Mutations in a minibinder against a DUF985 domain-containing protein

Target sequence: MHPKAHRLIDEFRLQPHPEGGWYRETYRSPDRVTTARGTVRSATTSIYFLLTSDRFSAFHRLESDETWHFYRGDDVTVELIAPSGIHEARRLGAAEMLQTTIPGATYFAAHVDAPDGYALVGCDVAPGFEFADFQLTTRSMLTAAYPQYGPLIARYTR

Starting binder sequence: MRGLSPRDRRRRRRLADEALARWTQLQKEYKEYERKNPGEPDSPEGIRMQRQIREIFNYLARLLA

Every structure and effect described here was computed, and none has been confirmed by experiment.

The first mutant changed the binder's alanine 61 to leucine and alanine 65 to serine, and came out far behind the starting design, the initial reference, in the prediction. Ala61, in the second helix, had rested against target Pro16, His17 and Pro18, and the terminal Ala65 against Pro16. The mutant could not be placed reliably on the target, so its contacts offered no explanation.

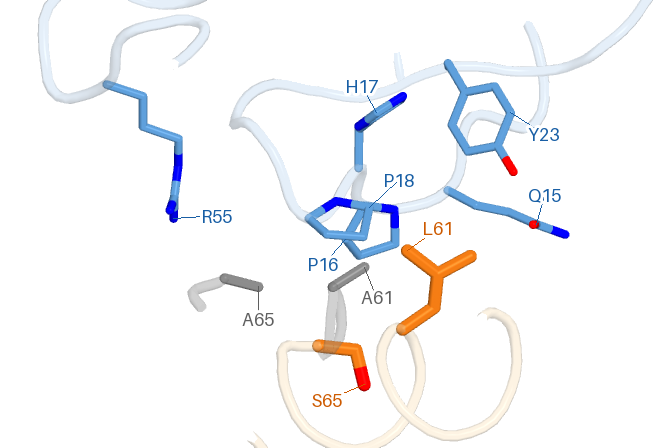
Alanine 61 to leucine and alanine 65 to serine near target Pro16, His17 and Pro18, with old side chains gray, new ones orange and target residues blue. Throughout, dashed lines are the polar contacts of just the one model drawn; the text counts only contacts that most of the models share.

With arginine 54 to glutamate and asparagine 58 to histidine, predicted affinity increased. Position 54 kept its contact with target Phe131. Asn58 had only grazed target Gln15 and Tyr23, whereas His58 hydrogen-bonded to both and lay against Phe131. A polar ring plausibly suited this mixed polar and aromatic patch, though neither mutation was tested alone. Both entered the reference.

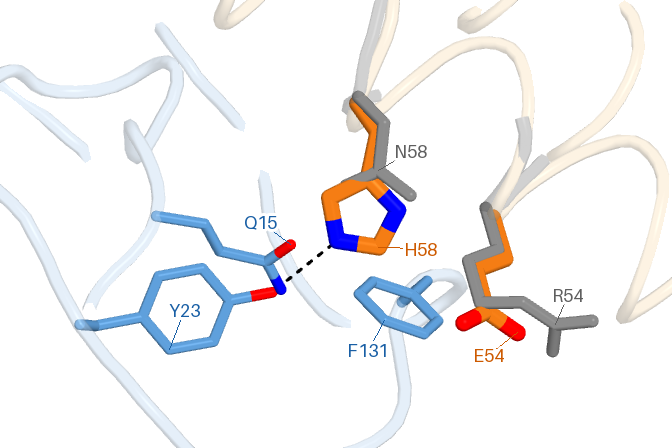
Asparagine 58 to histidine and arginine 54 to glutamate, with target Gln15, Tyr23 and Phe131.

Glutamine 50 to histidine with phenylalanine 57 to tyrosine came out far behind in the prediction. His50 gained a hydrogen bond to target Glu130, and Tyr57 one to target His17. However, Phe57 had nestled among target His17, Pro18, Tyr23, Phe129, Phe131 and Phe134, and tyrosine lost Phe129 and Phe134. The binder's His58 also lost its bond to Tyr23.

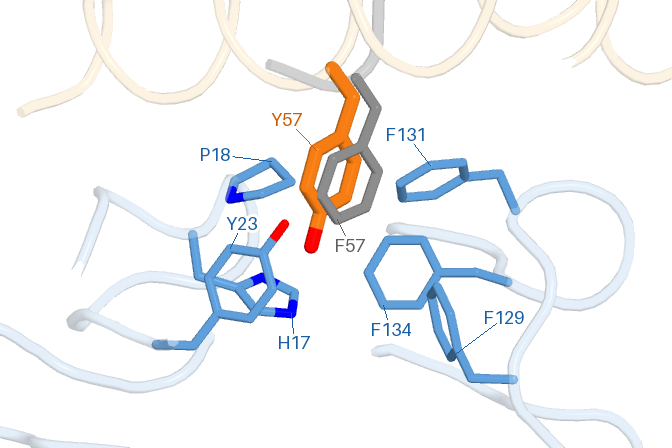
Phenylalanine 57 to tyrosine among target His17, Pro18, Tyr23, Phe129, Phe131 and Phe134.

Pairing leucine 20 to phenylalanine with phenylalanine 57 to tyrosine decreased predicted affinity sharply. Phe20, in the first helix, made fuller contact with target Leu136 and Thr138. Tyr57 again bonded to target His17 but left Tyr23 and Phe129, and the binder's His58 again lost its bond to Tyr23. The recurrence suggested that the added hydroxyl fitted this largely aromatic pocket poorly.

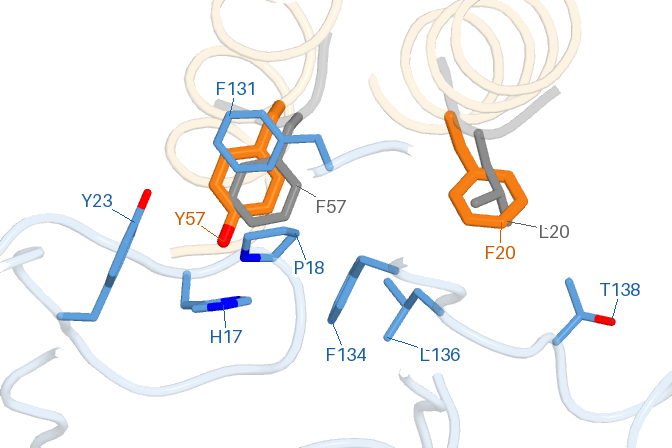
Phenylalanine 57 to tyrosine and leucine 20 to phenylalanine, with target His17, Pro18, Tyr23, Leu136 and Thr138.

Predicted affinity decreased greatly with proline 38 to arginine and leucine 60 to lysine. Arg38, in the binder's connecting loop, settled against target Gly38. Lys60 kept target Pro18 and reached Leu136, while the binder's Leu64 lost Pro18. A charge beside these nonpolar residues may have been costly, as may removing the loop's rigid proline.

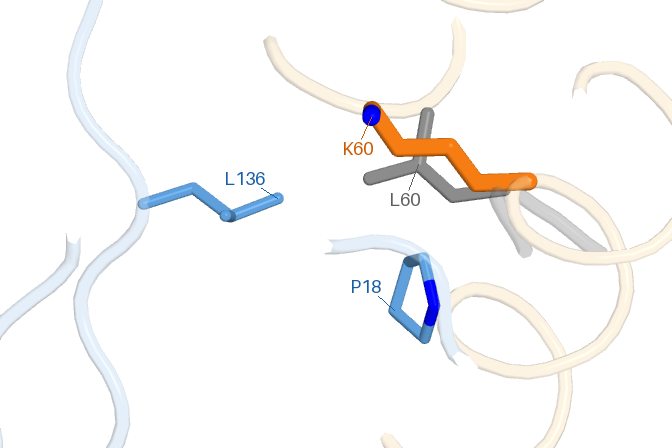
Leucine 60 to lysine, with target Pro18 and Leu136.

Serine 43 to alanine, glutamine 50 to lysine and isoleucine 53 to leucine together came out ahead in the prediction. Position 43 stayed off the target, Lys50 only brushed target Glu130 and Phe131, and Leu53 met Phe131 as isoleucine had. The contacts did not explain the gain, although alanine and leucine generally favor helical structure and lysine could complement Glu130. All three mutations were carried forward.

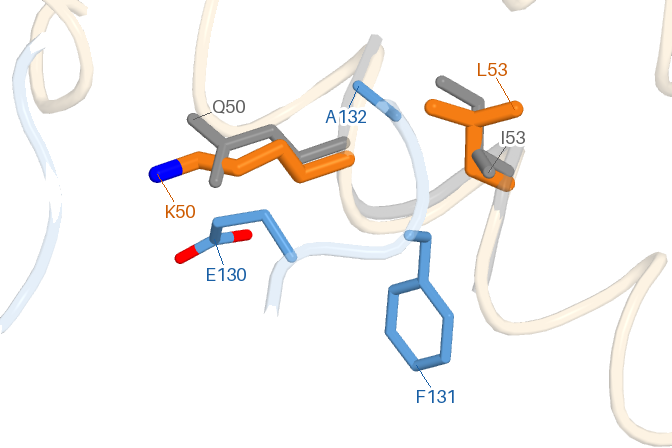
Isoleucine 53 to leucine and glutamine 50 to lysine, with target Glu130, Phe131 and Ala132.

The mutant carrying arginine 2 to tyrosine, leucine 20 to methionine and glutamate 54 to leucine came out behind in the prediction. Position 2 made no lasting contact, Met20 leaned on target Leu136, and Leu54 kept target Phe131. The binder's Lys50 even gained a salt bridge to target Glu130, so the contacts left the decline unexplained.

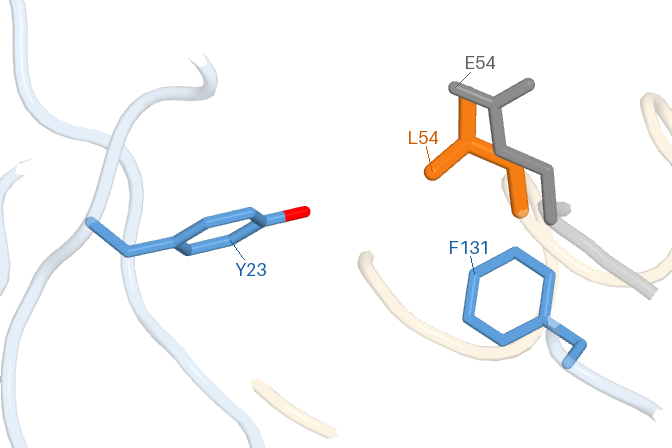
Glutamate 54 to leucine, with target Tyr23 and Phe131.

Tyrosine 30 to histidine plus alanine 61 to leucine brought a large decrease in predicted affinity. His30 still touched target Ala132. Leu61 kept only Pro18 of alanine's three target partners, and the binder's Phe57 lost target His17 and Tyr23. The bulkier leucine probably kept the helix from seating closely.

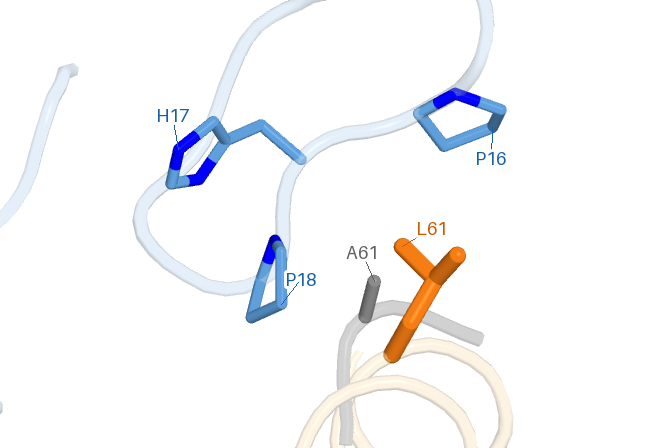
Alanine 61 to leucine beside target Pro16, His17 and Pro18.

Predicted affinity decreased with arginine 2 to methionine, tyrosine 30 to valine and glutamate 54 to arginine. Position 2 remained free, Val30 kept target Ala132 and Arg54 kept target Phe131, but the binder's Glu34 slipped off target Thr39. Valine's smaller size and weaker helix preference may have mattered, as may the charge reversal at 54.

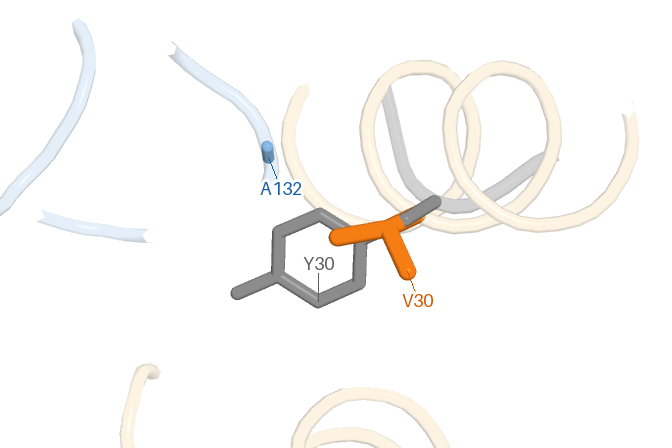
Tyrosine 30 to valine, with target Ala132.

Arginine 13 to methionine with tryptophan 23 to leucine came out ahead in the prediction. Met13, like arginine, only skimmed target Arg158, and Leu23 gave up tryptophan's contacts with target Phe131 and Phe134. Meanwhile, the binder's Leu53 moved from Phe131 to Ala132, His58 regained Phe131 and Leu60 regained Pro18. Less bulk may have let the second helix settle, or removing a positive charge near Arg158 may have helped. This mutant became the reference.

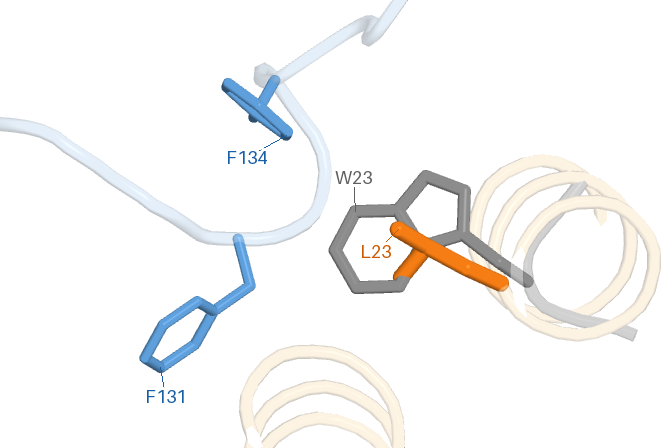
Tryptophan 23 to leucine, with target Phe131 and Phe134.

Lysine 31 to alanine and glycine 46 to alanine left predicted affinity essentially unchanged. Lys31 had only grazed target Glu63 and Ala132, and neither new alanine made steady contact, so little was at stake. The reference stayed.

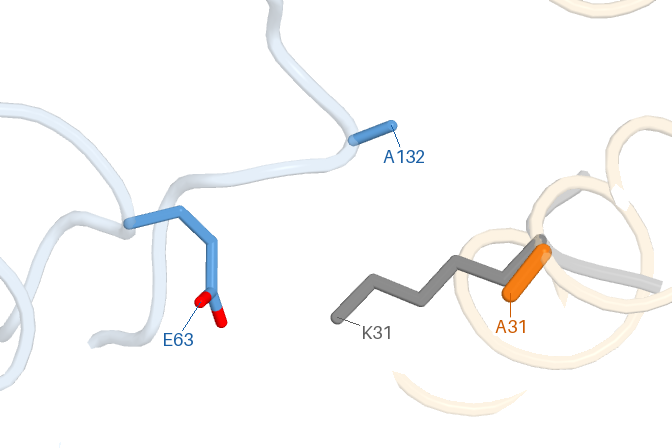
Lysine 31 to alanine, with target Glu63 and Ala132.

Aspartate 8 to alanine with glutamate 18 to arginine came out about level in the prediction and was not kept. Both first-helix positions lacked steady target contact before and after, which probably explained the tolerance for altered charge.

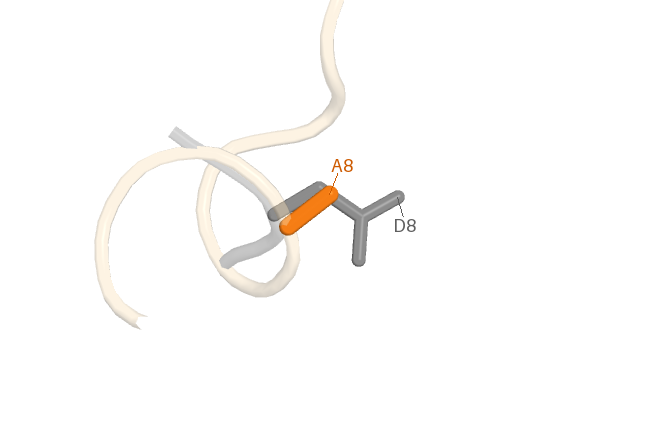
Aspartate 8 to alanine, with no target residue near enough to draw.

Lysine 50 to tyrosine, leucine 53 to tryptophan and glutamate 54 to valine decreased predicted affinity steeply. Tyr50 and Trp53 both pressed on target Phe131, with Trp53 trading Ala132 for Phe134, while Val54 lost contact. The binder's Phe57 lost target Phe129 and Phe131, suggesting that the new rings had crowded it.

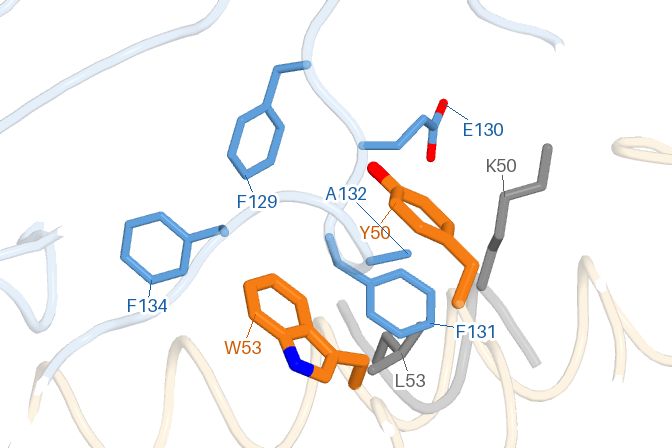
Leucine 53 to tryptophan and lysine 50 to tyrosine, with target Phe129, Phe131, Ala132 and Phe134.

Aspartate 42 to glutamate, glutamate 54 to aspartate and leucine 64 to lysine came out far behind in the prediction. The longer Glu42 lost the loop's salt bridge to target Arg32, while Asp54 retained target Phe131. Lys64 kept target Pro18 but left Arg158, perhaps through charge repulsion. Either loss could have contributed.

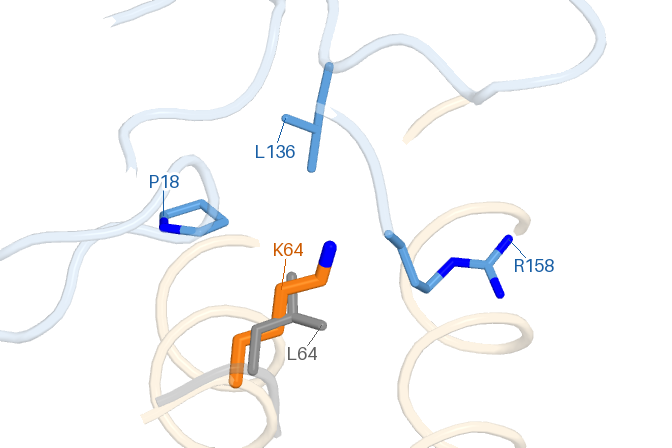
Leucine 64 to lysine, with target Pro18, Leu136 and Arg158.

With glycine 39 to serine and leucine 53 to tryptophan, predicted affinity decreased sharply. Ser39 lost glycine's faint contact with target Val40. Trp53 again lay against target Phe131 and Phe134, and the binder's Phe57 again lost Phe129 and Phe131, strengthening the inference that tryptophan was too large here.

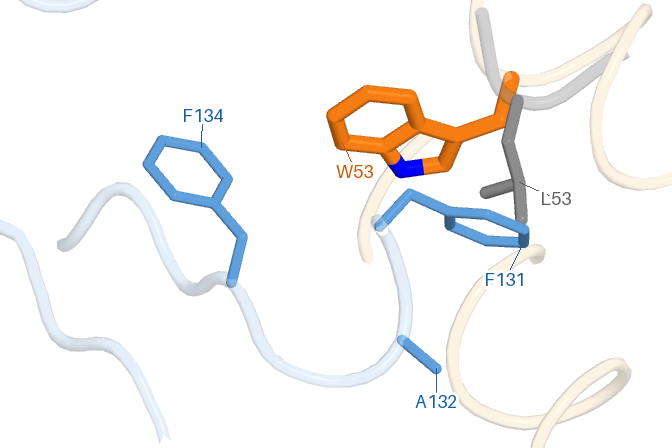
Leucine 53 to tryptophan, with target Phe131, Ala132 and Phe134.

Alanine 61 to leucine combined with leucine 64 to proline came out far behind in the prediction. Leu61 retained all three of alanine's target partners this time, but the binder's Phe57 again lost target His17. Pro64 gave up target Pro18 and Arg158 and, lacking a backbone amide hydrogen, probably disturbed the helix end.

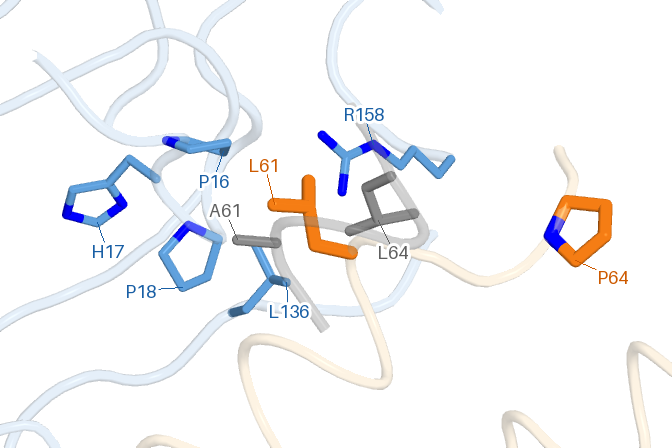
Alanine 61 to leucine and leucine 64 to proline, with target Pro16, His17, Pro18 and Arg158.

The best design overall carried Met13, Leu23, Ala43, Lys50, Leu53, Glu54 and His58. It came out far ahead of the start in the prediction, with a confidently modelled interface.

Final binder sequence: MRGLSPRDRRRRMRLADEALARLTQLQKEYKEYERKNPGEPDAPEGIRMKRQLEEIFHYLARLLA

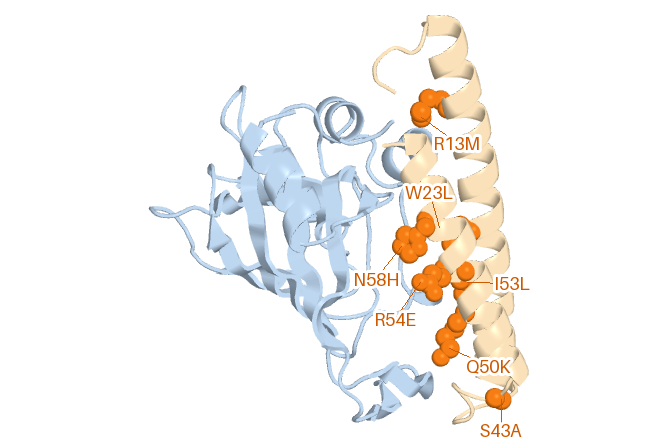
The final complex, with the target pale blue, the binder pale orange and side chains differing from the start as orange spheres.

For this target, the predictions favor phenylalanine at binder position 57 in the aromatic pocket, with histidine at 58 bonding to target Gln15 and Tyr23. Around target Pro18, they favor a small alanine at 61 and leucines at 60 and 64. Near target Phe131 and Ala132, they favor leucine at 53, glutamate at 54 and tyrosine at 30. The best design also retained polar anchors: binder Gln27 bonded to the backbone of target Phe131 and Phe134, and binder Glu34 and Asp42 paired with target Arg41 and Arg32, respectively.

Because mutations always came in groups, each preference remains an inference. The predictions argue most consistently against tyrosine at 57, tryptophan at 53 and leucine at 61, and more tentatively against lysine at 60 or 64 and proline at 64. Above all, they favor side chains that leave the binder's Phe57 fully seated, even over ones that add contacts of their own.